Biochemist: How does a nanobody grip a site where greasy helical side chains sit beside charged residues and exposed loop backbone? That is the problem posed by the bacterial UPF0235 protein EDD80_10818.

The target sequence is: MIQPHAEGVILFLHIQPGASTTEVAGLYGDSLKIRVHAPPVDGKANKALLDFLTKLFDVPRSRVQLLKGETGRKKSVLIRGISLPAAKAVLPEK

The starting nanobody is: QVQLVESGGGLVQPGGSLRLSCAASRSSISGYVAGWYRQAPGKERESVASHSSSGYTFYADSVKGRFTISRDNAKNTVYLQMNSLKPEDTAVYYCTTIRKTETEPSWGQGTQVTVSS

Structural biologist: Every structure and outcome here is a computational prediction, and none comes from an assay. Numbering runs sequentially along each chain, without an antibody scheme. Initially, the binder's CDR1 loop meets target Ala89 and Val90, CDR2 reaches those residues and the stretch from Phe52 to Asp58, and CDR3 lies by Asp58 and the stretch from Ile82 to Ala86. Each candidate is built on the best so far, the working design, and compared with it.

Biochemist: Does p.Ser53Arg reduce the binder's hold on the target?

Structural biologist: Yes, the predicted hold is reduced. In CDR2, Ser53 hydrogen-bonds to target Asp58. Arginine forms a salt bridge there instead, but binder Lys100 loses its own bridge and packing with Asp58. The two cations may compete for one carboxylate.

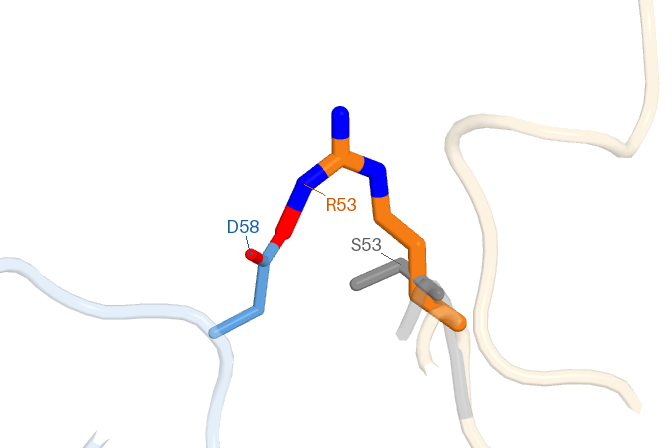
The p.Ser53Arg change beside target Asp58, with the old side chain gray, the new one orange and target residues blue. Here and below, any dashes link polar atoms that lie close in one sampled model; the description keeps to bonds found in a majority of the models.

Biochemist: Would you keep p.Arg99Ser or drop it?

Structural biologist: Keep it; predicted binding improves, and this becomes the working design. Either side chain at this CDR3 position only grazes target Ala86, and binder Lys100 stops resting against target Ile82. These contacts don't explain the gain.

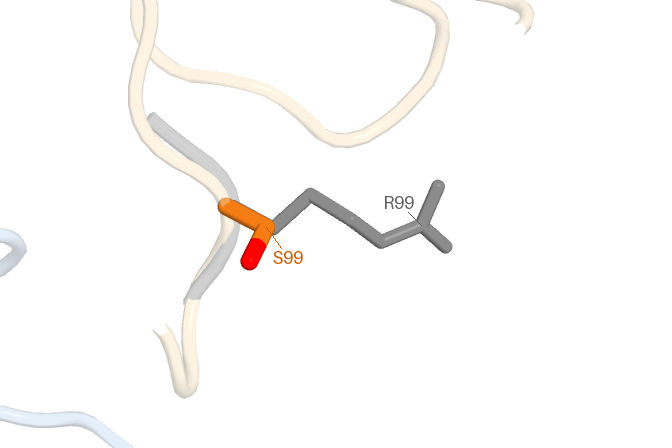
The p.Arg99Ser change, with no target residue close enough to draw.

Biochemist: Is the binder improved by p.Ser52Tyr + p.Ser99Ile + p.Glu102Gly?

Structural biologist: It appears not; predicted binding worsens sharply. Binder Ser52 lies against target Val90, Ser99 grazes target Ala86, and Glu102 has a backbone hydrogen bond with target Ser83. The candidate cannot be placed reliably. Tyrosine might crowd the helix, or glycine loosen CDR3, but neither effect is isolated.

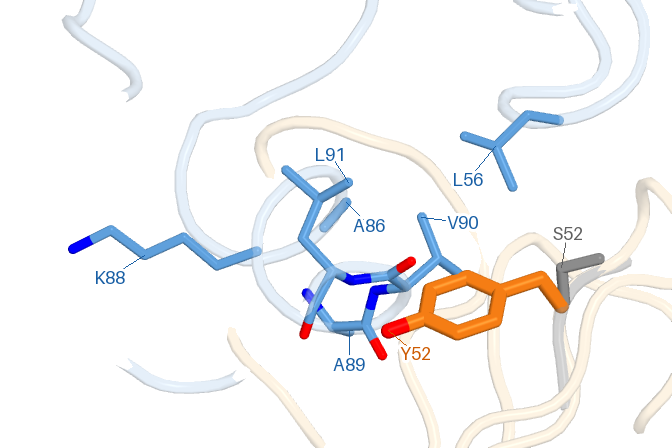
The p.Ser52Tyr change overlaid on the earlier pose, near target Leu56, Ala89 and Val90.

Biochemist: Does p.Tyr56Asp loosen the hold?

Structural biologist: Yes, the modelled hold is far weaker. CDR2's Tyr56 lies against target Phe52, Lys55 and Leu56. Aspartate retains only Leu56, and binder Phe58 loses target Val24. A short, charged group probably suits this largely nonpolar patch poorly, despite the nearby lysine.

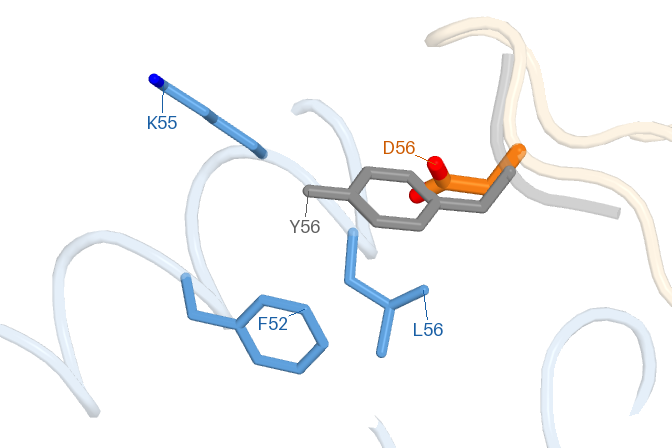
The p.Tyr56Asp change beside target Phe52, Lys55 and Leu56.

Biochemist: Would you keep or drop p.Tyr56Asn?

Structural biologist: Drop it; predicted binding suffers badly. Neutral asparagine also gives up target Phe52 and Lys55 and retains Leu56. That suggests lost coverage of the helix matters, whatever the charge.

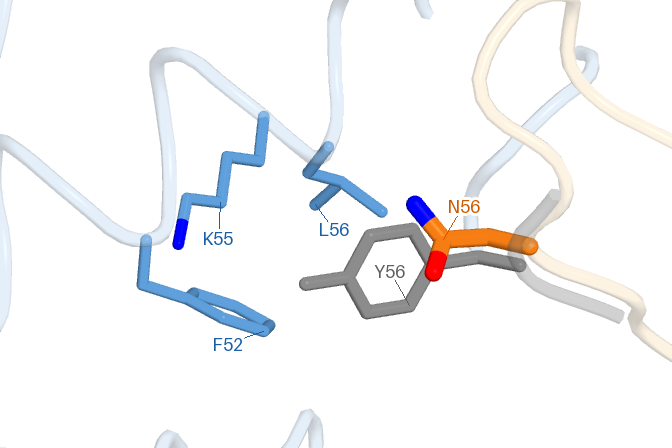
The p.Tyr56Asn change beside target Phe52, Lys55 and Leu56.

Biochemist: Is p.Lys100Thr an improvement?

Structural biologist: It appears not; computed binding worsens. CDR3's Lys100 forms a salt bridge with target Asp58, hydrogen-bonds to its backbone, and lies against it and Val59. Threonine loses all that and a hydrogen bond to target Ser83, though it keeps the backbone pairing with Ser83 and touches Ile82. Lysine's reach and charge both seem useful.

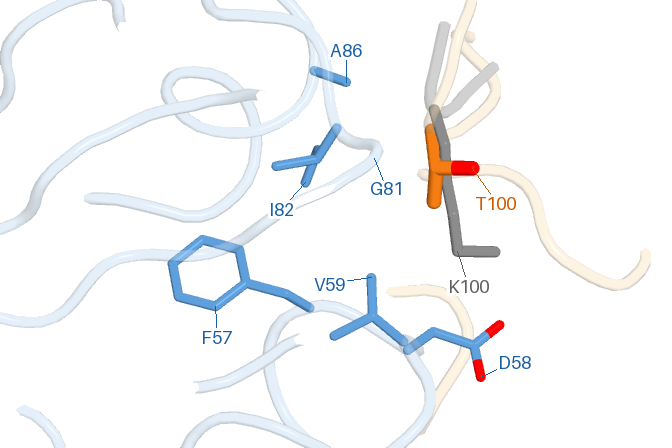
The p.Lys100Thr change near target Asp58, Val59 and Ile82.

Biochemist: Does p.Thr103Glu weaken the grip?

Structural biologist: No, the predicted grip is about the same, so threonine stays. This CDR3 residue only brushes target Pro85, and glutamate merely adds a glancing contact with target Ser83.

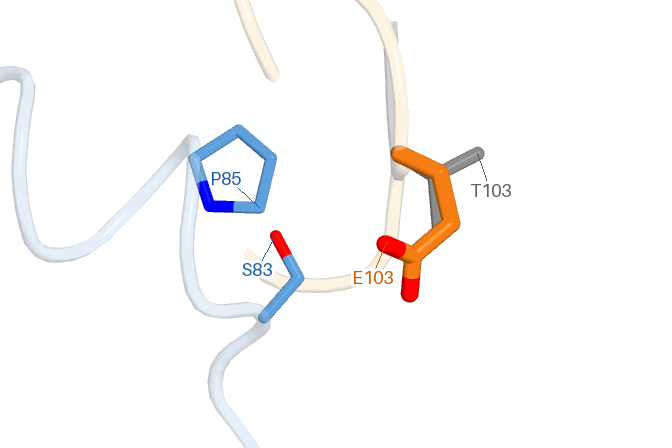
The p.Thr103Glu change near target Ser83 and Pro85.

Biochemist: Would you keep p.Tyr56Glu + p.Ile98Arg + p.Glu102Gln?

Structural biologist: Drop it; expected binding suffers greatly, and no dependable pose emerges. The original residues engage the target's Phe52 helix, Pro85 and Ala86, and Ser83, respectively. Putting charges at two nonpolar contacts could be costly, but no single change can be blamed.

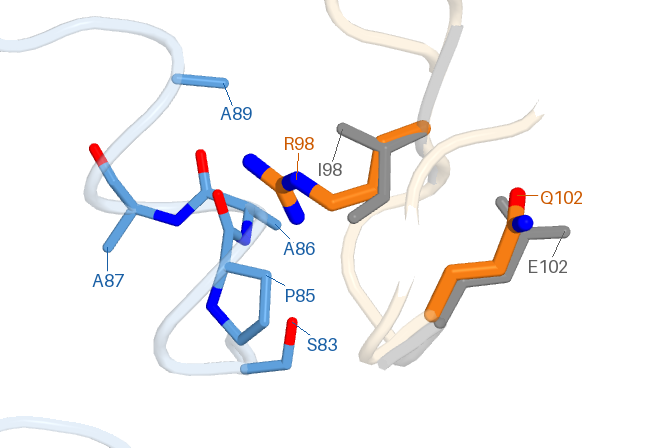
The p.Ile98Arg + p.Glu102Gln changes overlaid on the earlier pose, near target Ser83, Pro85 and Ala86.

Biochemist: Is the binder improved by p.Ile98Phe?

Structural biologist: It appears not; predicted binding is far worse. CDR3's Ile98 nestles against target Pro85 and Ala86, whereas with phenylalanine the binder's placement becomes uncertain. Both are hydrophobic, so the likely difficulty is fitting a large, rigid ring.

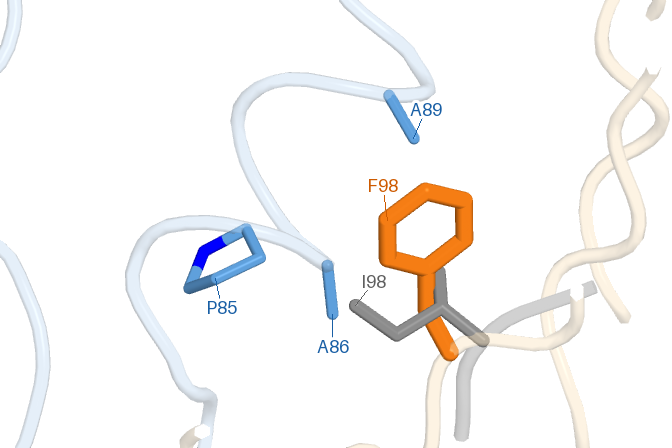
The p.Ile98Phe change beside target Pro85, Ala86 and Ala89.

Biochemist: Does p.Thr101Ser reduce the hold?

Structural biologist: No, the computed hold is essentially unaffected, and the working design stands. Thr101 in CDR3 skims target Gly81 and Ser83, while serine skims only Ser83. The methyl group seems to contribute little.

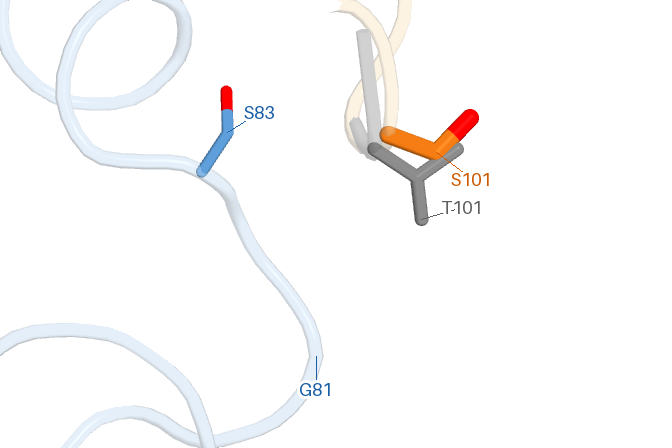
The p.Thr101Ser change near target Gly81 and Ser83.

Biochemist: Should p.Glu102Asn be kept or dropped?

Structural biologist: Drop it; modelled binding suffers. The backbone hydrogen bond with target Ser83 survives, so the contacts leave this CDR3 result unexplained.

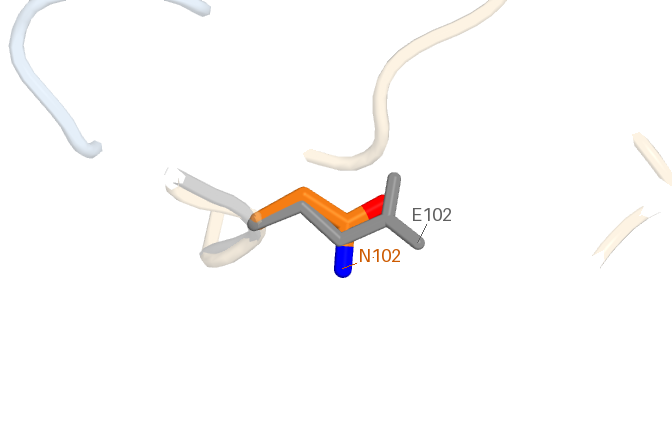
The p.Glu102Asn change, with no target residue close enough to draw.

Biochemist: Does p.Thr103Arg improve the binder?

Structural biologist: It appears not; predicted binding hardly moves, so it isn't carried forward. Arginine brushes target Pro85 as threonine does. Binder Phe58 gains a contact with target Pro92, without evident benefit.

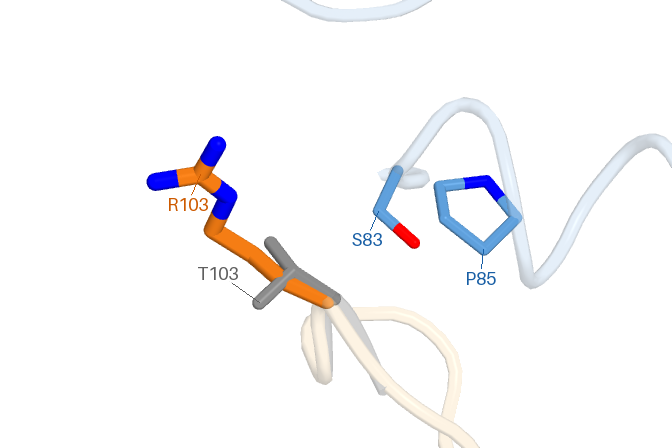
The p.Thr103Arg change near target Ser83 and Pro85.

Biochemist: Does p.Tyr56Trp weaken the hold?

Structural biologist: Yes, the predicted hold is reduced, though less than with aspartate or asparagine. Tryptophan still covers target Phe52 and Leu56 but loses Lys55. A bigger aromatic surface apparently follows this helix less well than tyrosine does.

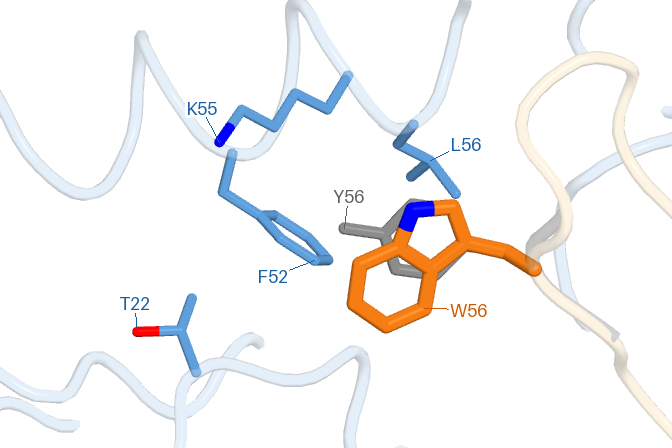
The p.Tyr56Trp change near target Thr22, Phe52, Lys55 and Leu56.

Biochemist: Would you keep p.Val33Leu?

Structural biologist: Drop it; computed binding suffers severely. CDR1's Val33 sits against target Ala89 and Val90. Leucine keeps both and also reaches Ala86, so added contact is no guarantee of a better fit. The longer side chain may crowd a snug junction.

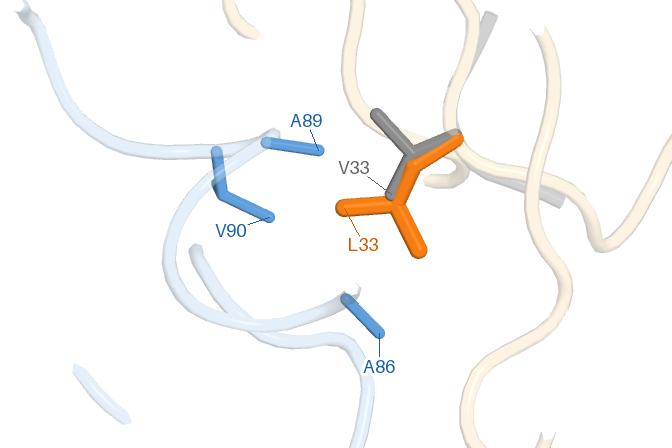
The p.Val33Leu change beside target Ala86, Ala89 and Val90.

Biochemist: Is the binder improved by p.Ser52Val + p.Phe58Tyr + p.Lys100Met?

Structural biologist: It appears not; predicted binding falls steeply. Binder position 52 still meets target Val90, but binder Val33 no longer does. CDR2's Phe58 touches target Val24, Leu56 and Val90, which tyrosine trades for Pro92. Methionine keeps the backbone pairing with target Ser83 and touches Ile82, but loses Asp58, Val59 and the other Ser83 hydrogen bond. Lost packing and the missing salt bridge could both contribute.

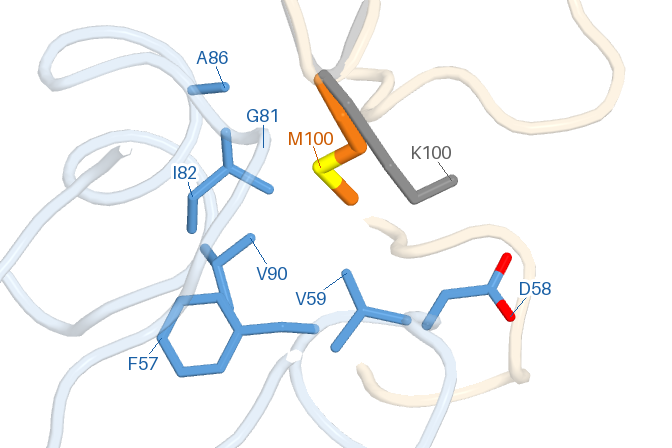
The p.Lys100Met change near target Asp58, Val59 and Ile82.

Biochemist: Does p.Ser54Thr reduce the hold?

Structural biologist: No, the predicted hold becomes firmer, making this the working design. Like serine, threonine in CDR2 hydrogen-bonds to the backbone of target Lys55 and rests against Asp58. Binder Lys100 loses contact with target Val59. Threonine's branching might steady the loop, but the contacts show no clear cause.

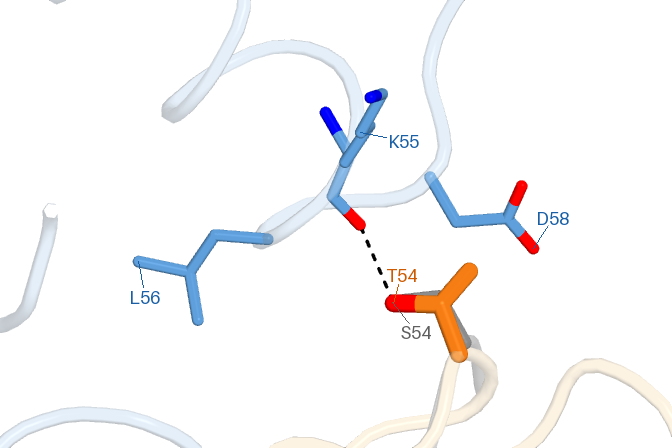
The p.Ser54Thr change beside target Lys55, Leu56 and Asp58.

Biochemist: On this working design, would you keep or drop p.Thr103Glu?

Structural biologist: Either way; predicted binding scarcely shifts, and threonine stays. Glutamate again only skims target Ser83 and Pro85. Binder Phe58 gains target Pro92, while binder Ser50 loses its hydrogen bond to the backbone of target Ala89.

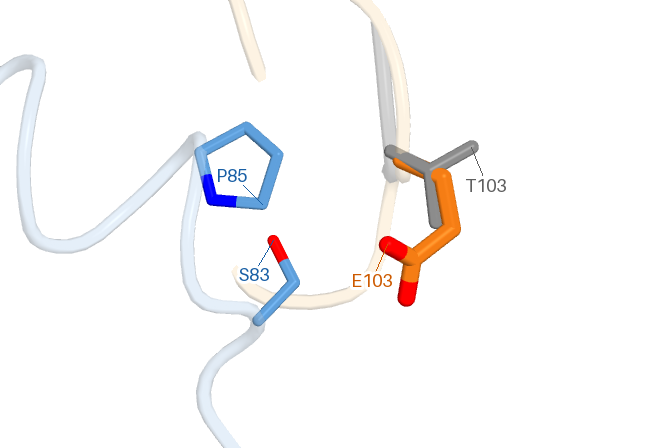
The p.Thr103Glu change beside target Ser83 and Pro85.

Biochemist: Is the binder improved by p.Ser52Thr + p.Tyr56Met + p.Ser99Glu?

Structural biologist: It appears so; predicted binding improves, and all three changes are kept. Methionine preserves tyrosine's contacts with target Phe52, Lys55 and Leu56, perhaps because its flexible, nonpolar chain follows the helix. Binder Thr52 only grazes target Leu56 and Val90, where serine sat against Val90, and Glu99 still just skims target Ala86.

Elsewhere, the binder's framework Ser47 now meets target Pro92, and its Thr54 leans on target Lys55. Binder Ser50 moves its hydrogen bond from the backbone of target Ala89 to that of Val90. The interface seems to resettle, and no one change can take the credit.

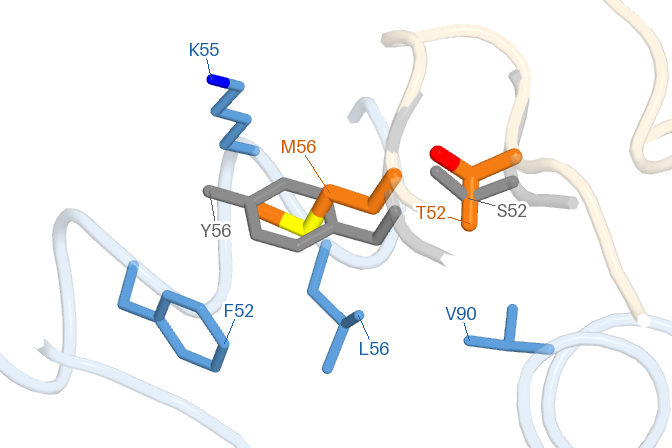
The p.Tyr56Met + p.Ser52Thr changes near target Phe52, Lys55, Leu56 and Val90.

Biochemist: Which design comes out best overall?

Structural biologist: The one carrying p.Ser52Thr + p.Ser54Thr + p.Tyr56Met + p.Arg99Glu relative to the start. Its predicted binding is far better than the starting nanobody's, and its interface is modelled with confidence.

Its sequence is: QVQLVESGGGLVQPGGSLRLSCAASRSSISGYVAGWYRQAPGKERESVASHTSTGMTFYADSVKGRFTISRDNAKNTVYLQMNSLKPEDTAVYYCTTIEKTETEPSWGQGTQVTVSS

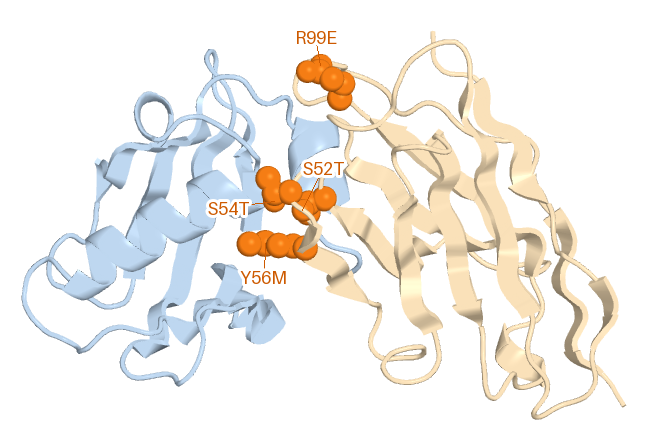
The whole final complex, with the target pale blue, the binder pale orange and side chains that differ from the start as orange spheres.

Biochemist: So what does this target want from a binder?

Structural biologist: The predictions favor closely fitted nonpolar side chains over its helices. That means a compact Val33 against target Ala89 and Val90, a branched Ile98 against target Pro85 and Ala86, and methionine or tyrosine at binder position 56, spanning target Phe52, Lys55 and Leu56. In the best design, binder Phe58 also covers target Val24, Leu56, Val90, Leu91 and Pro92.

For polar contacts, they favor binder Lys100 as the salt-bridge partner of target Asp58, with small hydrogen-bonding residues, binder Ser53 and Thr54, nearby. Binder Lys100 and Glu102 tie CDR3 to target Ser83 through backbone hydrogen bonds. Binder positions 101 and 103 tolerate the substitutions tried, while position 99 matters despite scant contact, and the better designs lack its arginine.

They argue against extra bulk at binder positions 33 and 98, short polar residues or tryptophan at 56, arginine at 53, asparagine at 102, and giving up the lysine at 100.